The starting design is an antibody Fv against a helix-turn-helix domain-containing protein from Flavobacterium. Nothing here is measured in a lab: both the structures and the effect of each change are computed.

Target: MIRLIIYDYKNFTEKHSVKLIYTVDKEYLSKFGKHLKKMREGKNMSQEELANLAEVSLPQITRIERGIINPTICTIKSLSIGLGVEMSYMFSFDNE

Starting design: VH: QVQLQQSRAELARPGASVKMSCKASGYTFTDHIIQWVKQRPGQALEWIGYILPRNGKTKNNQKFKDKATLTADKSSSTAYMQLSSLTSDDSAVYYCARELGGFDYWGQGTTLTVSS VL: DIVLTQSPAILSVTPGDSVSLSCRASQSISTNLHWYQQRSHESPRLLITYASTLASGIPSRFSGNGSGTDFTLNINSVETEDFGMYFCQQWRGSGVTFGGGTKLEIK

The predicted pose of the binder on its target:
Amino acid sequence: MIRLIIYDYKNFTEKHSVKLIYTVDKEYLSKFGKHLKKMREGKNMSQEELANLAEVSLPQITRIERGIINPTICTIKSLSIGLGVEMSYMFSFDNE
Amino acid sequence: QVQLQQSRAELARPGASVKMSCKASGYTFTDHIIQWVKQRPGQALEWIGYILPRNGKTKNNQKFKDKATLTADKSSSTAYMQLSSLTSDDSAVYYCARELGGFDYWGQGTTLTVSS
Amino acid sequence: DIVLTQSPAILSVTPGDSVSLSCRASQSISTNLHWYQQRSHESPRLLITYASTLASGIPSRFSGNGSGTDFTLNINSVETEDFGMYFCQQWRGSGVTFGGGTKLEIK
């Protein structure tokens, strides 16, 4: 029941503005995160090692692997360089 | 075309050091790991280590931790391997290779002969 | 360390034969296995990535399969240019390791 709170004071802004909403597919983020973990562990890399090699922050790698953030294409590219794999392989998910 | 051109064969005495090169062309040098591999005659390949030229980060096989030092020069698109405290066991062909879903391009090899 | 064991050590065949080369890992490596060819006096050449994906420019007579611990390289109708050494490689566990190789030679 929070949808109209913005309409009071903050609700003027909602009525006269449109919020941008990012598309989120939580199942896809989970699959990507598990795949990233498999690729990283497949090369015997810690999250910190991949973070340093790819120049992506350790907290960001942790959150990506847990599937709780949506990484940018540029972040995925940096991870692919650190892992030594093609971008297409970053999306080659396996079922377990 | 991707090419990895390695430096000429080396002849060295025990205890010396040598530095061999691997010059890359035909791709973005900084974006790909360079792997280094040792092969003695009639023997299996041994992994030495790698370098990512983008940031100079390296990882060595524990066996080569104190033997091999890997560096890269981004301005010349060249990776280097220095082998120190040479012994006859270091006599081998040494390869550099690019990593992209496996070792997809290899240099021609540099032969090192260590003899007294 | 992950040990890769290749068999047979030597495989003698006539051009036109179809062959299978085995690589076994000491523990599961999923599909993280690559195959290389090394002809006499040449550098290695990547044939197969991730157990089954044909590398760029490699003839379709080569194929790979397997996952976990058991992997196979297949050569359908061996050609004279195919004679040489074949080895598998993985990057898991303590780093990169290679198999001891299989020599494919003319009978």
């Amino acid at each position: 029941m929070i949808r109209l709170i913005i309409y009071d004071y903050k609700n003027f802004t909602e009525k006269h503005s449109v919020k941008l909403i990012y598309t989120v597919d939580k199942e896809y983020l989970s699959k990507f995160g598990k795949h990233l973990k498999k690729m990283r562990e497949g090369k015997n890399m810690s999250q910190e090692e991949l973070a340093n090699l790819a120049e992506v922050s350790l907290p960001q790698i942790t959150r990506i692997e847990r599937g709780i953030i949506n990484p940018t294409i540029c972040t995925i590219k940096s991870l692919s360089i650190g892992l030594g794999v093609e971008m297409s392989y970053m999306f080659s998910f396996d079922n377990e | 075309q991707v090419q990895l051109q390695q430096s000429r064969a080396e002849l060295a005495r025990p205890g010396a050091s040598v530095k061999m090169s691997c010059k890359a062309s035909g791709y973005t040098f900084t974006d790909h790991i360079i792997q280094w591999v040792k092969q003695r005659p009639g023997q299996a390949l041994e992994w030495i280590g790698y370098i990512l030229p983008r940031n100079g980060k390296t990882k060595n096989n524990q066996k080569f931790k104190d033997k091999a030092t890997l560096t890269a020069d981004k301005s010349s698109s060249t990776a280097y391997m220095q082998l120190s405290s040479l012994t006859s066991d270091d006599s081998a062909v040494y390869y550099c290779a690019r990593e992209l879903g496996g070792f997809d391009y290899w240099g021609q090899g540099t032969t090192l002969t260590v003899s007294s | 360390d992950i040990v890769l064991t290749q068999s047979p050590a030597i495989l003698s065949v006539t051009p036109g034969d179809s062959v299978s080369l085995s690589c076994r890992a000491s523990q599961s490596i999923s599909t993280n296995l690559h195959w290389y060819q090394q002809r006499s006096h040449e550098s290695p050449r990547l044939l197969i990535t991730y157990a089954s994906t044909l590398a760029s420019g490699i003839p379709s007579r080569f194929s790979g399969n397997g996952s976990g611990t058991d992997f196979t390289l297949n050569i359908n109708s061996v050609e004279t240019e195919d004679f040489g050494m074949y080895f598998c490689q993985q990057w898991r566990g303590s780093g990169v390791t290679f198999g001891g190789g299989t020599k494919l030679e003319i009978k």

H: and L: mark the binder's heavy and light chains, each numbered sequentially, and residues without a prefix are the target's.

CDR-H1 and CDR-H2 cover the helical residues L53 and I81. CDR-H3 follows the loop from G84 to E86, where H:G101 makes a backbone hydrogen bond with G84, while H:E99 forms a salt bridge with K43. CDR-L3 lies along G42, K43 and N44, and L:Y50 rests on Y89.

## Trial 1: CDR-L3

L:W91F is predicted to bind better. Both rings pack against K43, so the contacts leave the gain unexplained, though the smaller phenyl may fit the lysine's aliphatic stem more easily. The variant becomes the working design.

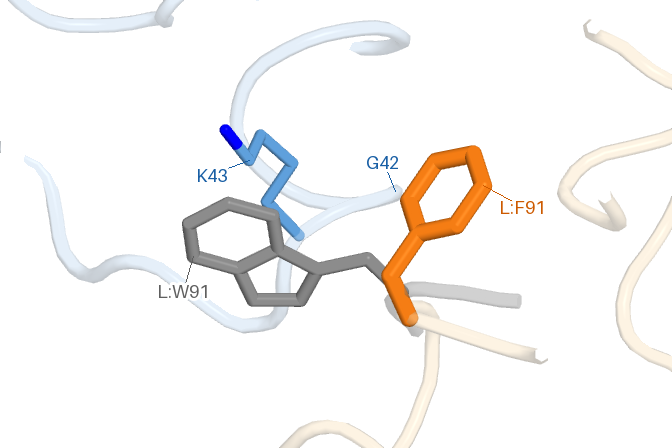
L:W91F beside G42 and K43, with the old side chain gray, the new one orange and target residues blue. Each close-up shows one of several predicted models, with close polar atoms joined by dashes; the description keeps to bonds found in a majority of the models.

## Trial 2: CDR-H2 and CDR-H3

H:L52R + H:L100N gives a large predicted loss. H:L52 had packed on L53 and I81, and H:L100 on V85 and E86, but the variant cannot be placed reliably. Arginine seems ill suited to the hydrophobic L53 and I81, although neither replacement is tested alone. Both are dropped.

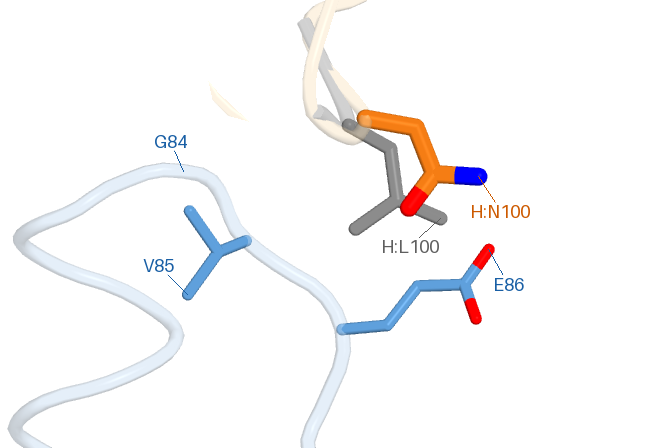
H:L100N near G84, V85 and E86, with the variant laid onto the earlier design's pose.

## Trial 3: CDR-H1

With H:D31F, the modelled interaction gets weaker. The ring touches I81, as the aspartate did, and finds no new partner. Elsewhere, H:N55 gains a hydrogen bond to E55 and H:K57 leaves N52. A small polar residue may better suit this spot near K77, and H:D31 stays.

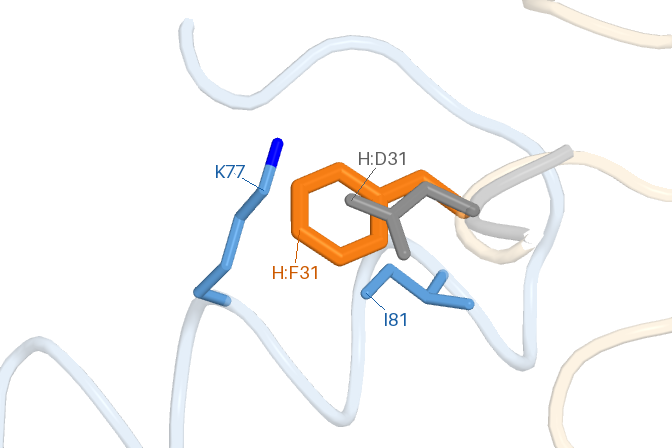
H:D31F next to K77 and I81.

## Trial 4: CDR-H2 and CDR-H3

H:K57N + H:E99L leaves predicted binding about level. H:N57 still touches L53 and hydrogen-bonds to the N52 backbone, while H:N55 adds bonds to N52 and E55. H:L99 gives up the K43 salt bridge and lies against G84. Gains and losses may cancel, and the working design is unchanged.

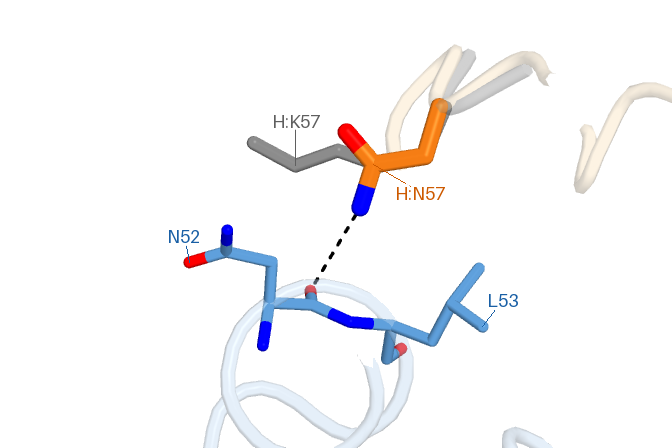
H:K57N alongside N52 and L53.

## Trial 5: CDR-H2 and CDR-L3

H:G56D + L:R92A brings a predicted gain. Position H:56 has no lasting target contact before or after. L:R92 had packed on G42 and shared a backbone hydrogen bond with it, whereas alanine only grazes G42 and N44. These contacts do not explain the result. Less positive charge near the target's lysines might help, but neither replacement can be singled out. Both are carried forward.

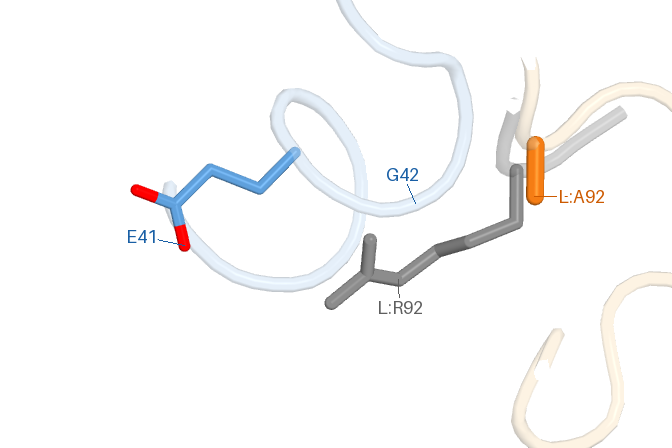
L:R92A by E41 and G42.

## Trial 6: CDR-H3

H:E99N is predicted to bind worse. The K43 salt bridge disappears, and the shorter asparagine hardly reaches G84. Leucine also lost the bridge in trial 4 but packed on G84, so the trouble may be having neither contact. Glutamate is retained.

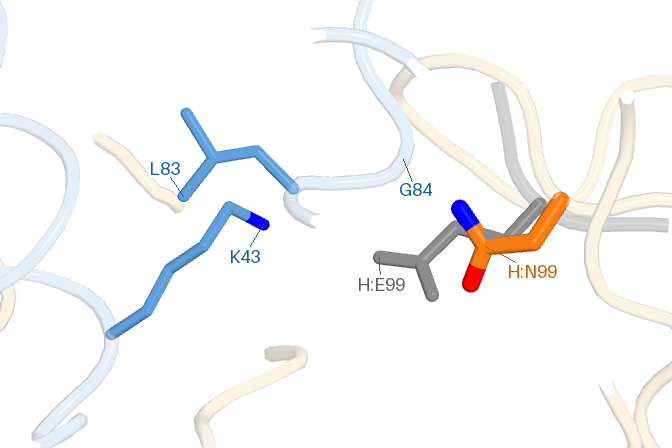
H:E99N among K43, L83 and G84.

## Trial 7: CDR-H2

H:L52I makes the modelled interaction much weaker. Leucine spans L53 and I81, while isoleucine reaches only L53. H:D31 also loses I81, H:Y50 loses L53, and L:G93 loses its hydrogen bond to N44, against a new bond from H:K57 to N52. Branching closer to the backbone probably spoils a close fit and unsettles the wider interface. Leucine stays.

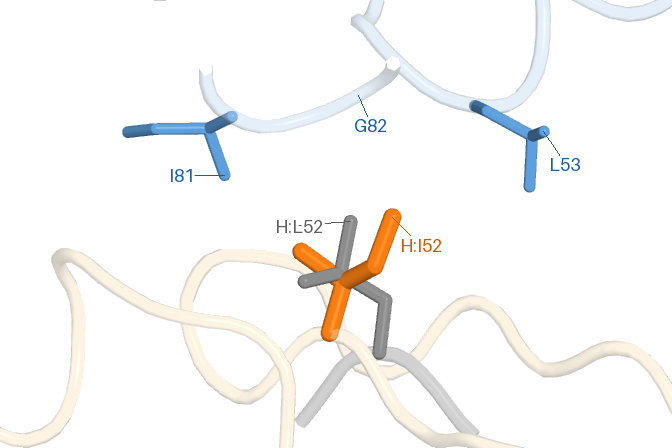
H:L52I facing L53, I81 and G82.

## Trial 8: CDR-H2 and CDR-H3

A large predicted loss follows H:L52F + H:E99K. No dependable pose emerges to show what becomes of the leucine's packing or the glutamate's salt bridge. Phenylalanine may crowd L53 and I81, lysine may repel K43, or both. Neither is kept.

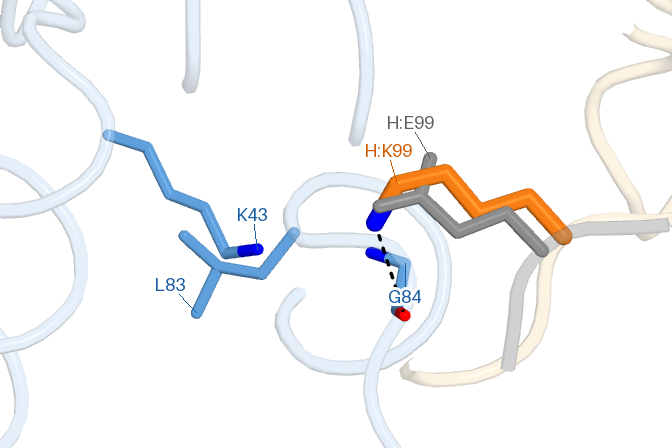
H:E99K near K43, L83 and G84.

## Trial 9: CDR-H2 and CDR-L3

H:N55W + L:F91Y is predicted to bind worse. Tryptophan spreads over L53, A54, E55, S78 and I81 but forfeits the asparagine's hydrogen bond to the L53 backbone. H:K57 gains a salt bridge with E55 and a bond to N52, and L:Y91 packs on K43 as before. The lost hydrogen bond or the added hydroxyl could outweigh the broader contact. The pair is set aside.

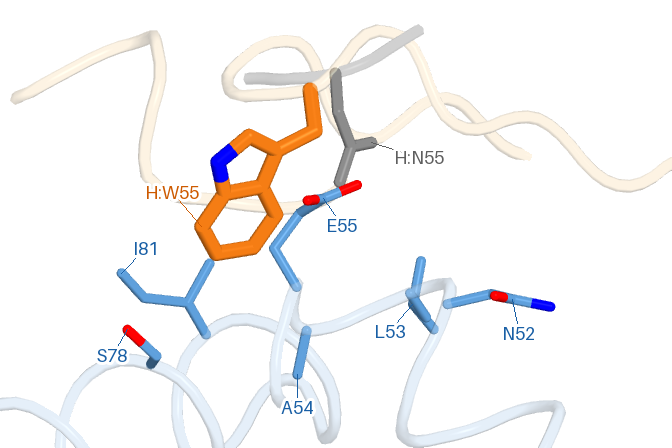
H:N55W with N52, L53, A54, E55, S78 and I81.

## Trial 10: CDR-H3 and CDR-L3

H:L100N + L:F91E makes little predicted difference. H:N100 trades packing on V85 for hydrogen bonds to E86 and its backbone. L:E91 stays against K43 and adds a salt bridge, while H:D31 pairs with K77 and H:E99 settles on G84. The new polar contacts may only repay the cost of shedding water. The working design stands.

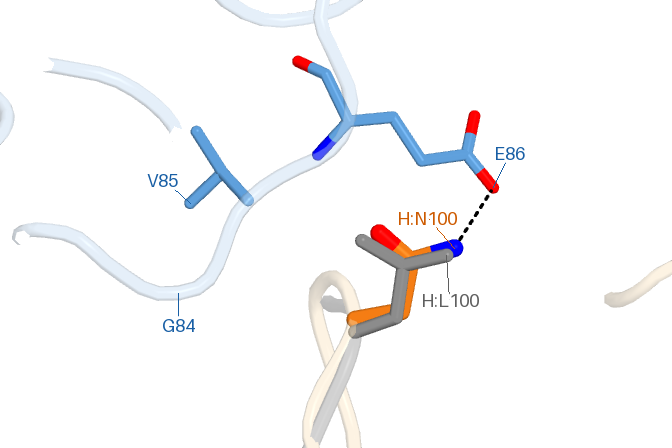
H:L100N along G84, V85 and E86.

## Trial 11: CDR-H1 and CDR-H3

The modelled interaction gets stronger with H:I33F + H:L100N. Isoleucine only brushed I81, G82 and G84, but phenylalanine packs on L53, G82 and G84, where the glycines leave room for a flat ring. H:N100 again hydrogen-bonds to the E86 backbone. H:N55 gains bonds to N52 and E55 and H:E99 meets G84, while H:Y50 leaves L53 and L:G93 releases N44. The ring is a plausible contributor, but it is not tested alone. Both replacements join the working design.

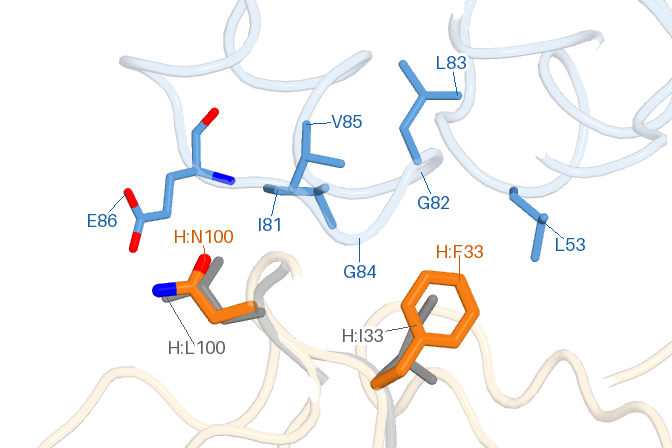
H:I33F + H:L100N against L53 and the stretch from I81 to E86.

## Trial 12: CDR-H1 and CDR-L3

With H:D31N + L:F91S, predicted binding holds roughly steady. H:N31 keeps I81 but loses the salt bridge to K77, and serine barely meets G42 and K43. Neither the bridge nor the ring appears essential in this setting. The variant is not adopted.

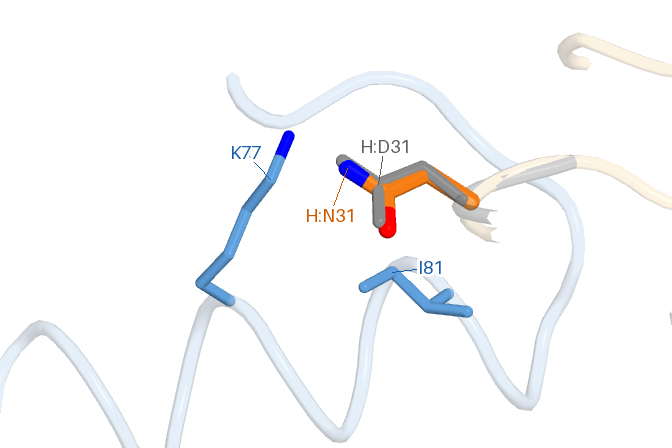
H:D31N beside K77 and I81.

## Trial 13: CDR-L1

L:S30G has no clear predicted effect. Serine only skims K38 and glycine makes no persistent contact, so there is probably little to lose at this edge. Serine remains.

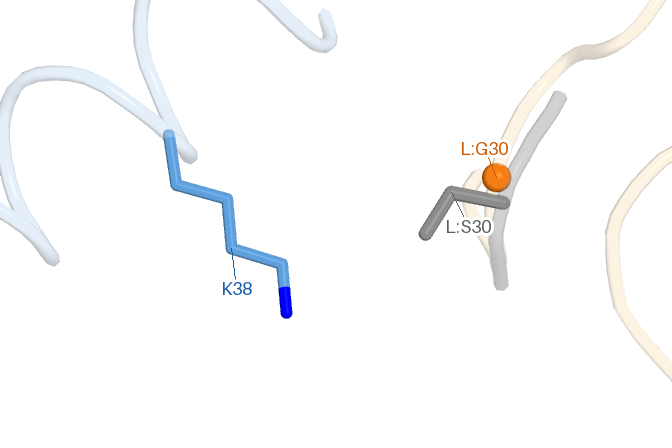
L:S30G near K38.

## Trial 14: CDR-H3 and CDR-L2

H:N100K + L:Y50F produces a predicted loss. Lysine touches E86 without forming a salt bridge and lacks the asparagine's backbone hydrogen bond, and H:E99 slips off G84. L:F50 still packs on Y89. The contacts point toward H:100, though the missing tyrosine hydroxyl could matter too. Both are discarded.

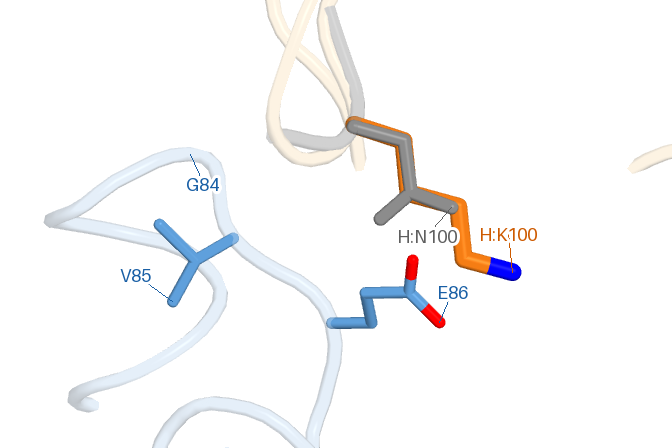
H:N100K by G84, V85 and E86.

## Trial 15: CDR-H3

Predicted binding hardly moves with H:G101N. The backbone hydrogen bond to G84 survives, and asparagine adds packing on V85 and E86 and a bond to the E86 backbone. Why these bring no benefit is unclear. Glycine is kept.

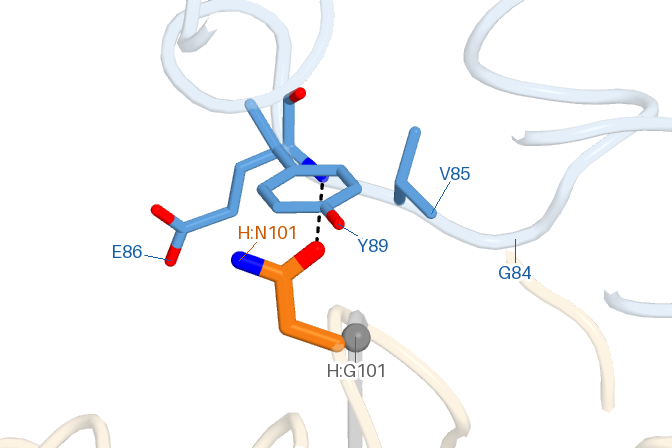
H:G101N with G84, V85, E86 and Y89.

## Trial 16: CDR-H1 and CDR-L1

H:F33L + L:N32K is predicted to bind far worse, and its placement is uncertain. The pair removes the ring from L53, G82 and G84 and puts a long cation where asparagine touched G42, next to K43. Poorer filling or charge repulsion could be responsible. The working design keeps both of its residues.

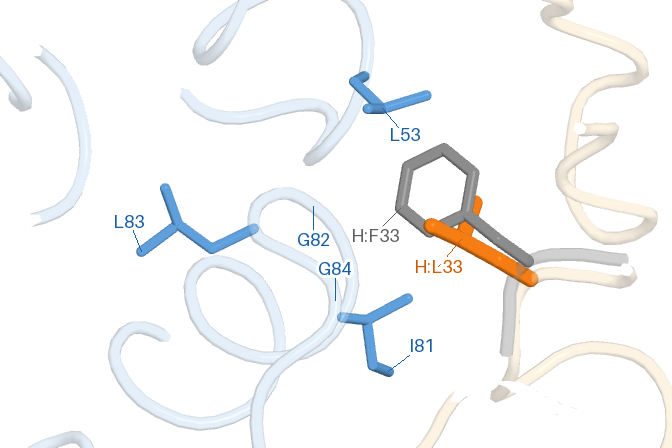
H:F33L near L53, I81, G82, L83 and G84.

## Trial 17: CDR-H3

H:E99Q leaves the modelled interaction about as strong. Glutamine loses the K43 salt bridge but still packs on G84, and L:N32 drifts off G42. Taken with the leucine and asparagine variants, this suggests that reach matters more than negative charge here. Glutamate stays.

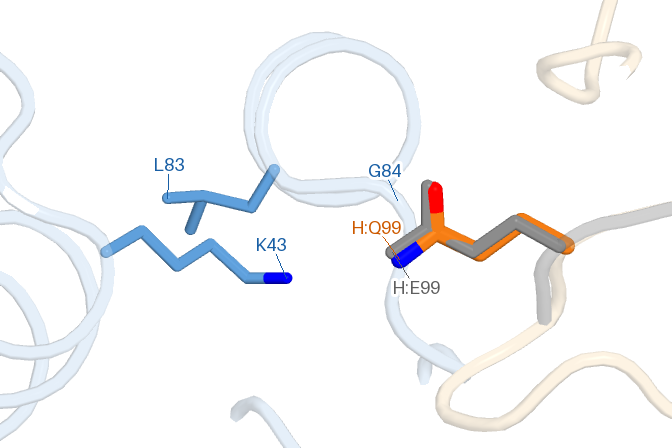
H:E99Q beside K43, L83 and G84.

## The final design

The best design overall comes from trial 11 and carries H:I33F + H:G56D + H:L100N + L:W91F + L:R92A. It is predicted to bind far better than the start, with a confidently modelled interface.

Final design: VH: QVQLQQSRAELARPGASVKMSCKASGYTFTDHFIQWVKQRPGQALEWIGYILPRNDKTKNNQKFKDKATLTADKSSSTAYMQLSSLTSDDSAVYYCARENGGFDYWGQGTTLTVSS VL: DIVLTQSPAILSVTPGDSVSLSCRASQSISTNLHWYQQRSHESPRLLITYASTLASGIPSRFSGNGSGTDFTLNINSVETEDFGMYFCQQFAGSGVTFGGGTKLEIK

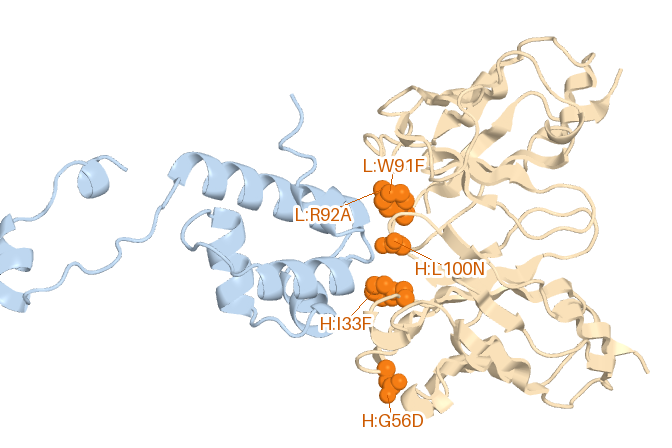
The whole final complex, with the target pale blue, the binder pale orange and side chains that differ from the start as orange spheres.

## What the target wants

The predictions favor closely fitted hydrophobic side chains on the patch formed by L53, I81, G82 and G84: leucine at H:52 and, on evidence from paired replacements, phenylalanine at H:33. Every variant that changes H:L52 fares much worse, even the one with isoleucine.

Around that patch, they favor hydrogen bonds to the target's backbone, from H:N55 to N52 and L53, H:N100 to E86, and H:G101 with G84. H:99 appears to need a side chain long enough to reach K43 or G84, such as glutamate or glutamine. At L:91, phenylalanine is preferred to tryptophan against K43, although a ring seems optional. A small polar residue suits H:31, and the salt bridges to K43 and K77 each look dispensable.

The predictions argue against phenylalanine at H:31 and asparagine at H:99. Less certainly, since these come in pairs, they disfavor tryptophan at H:55 and lysine at H:99, H:100 or L:32. Extra contacts alone do not reliably strengthen the modelled interaction.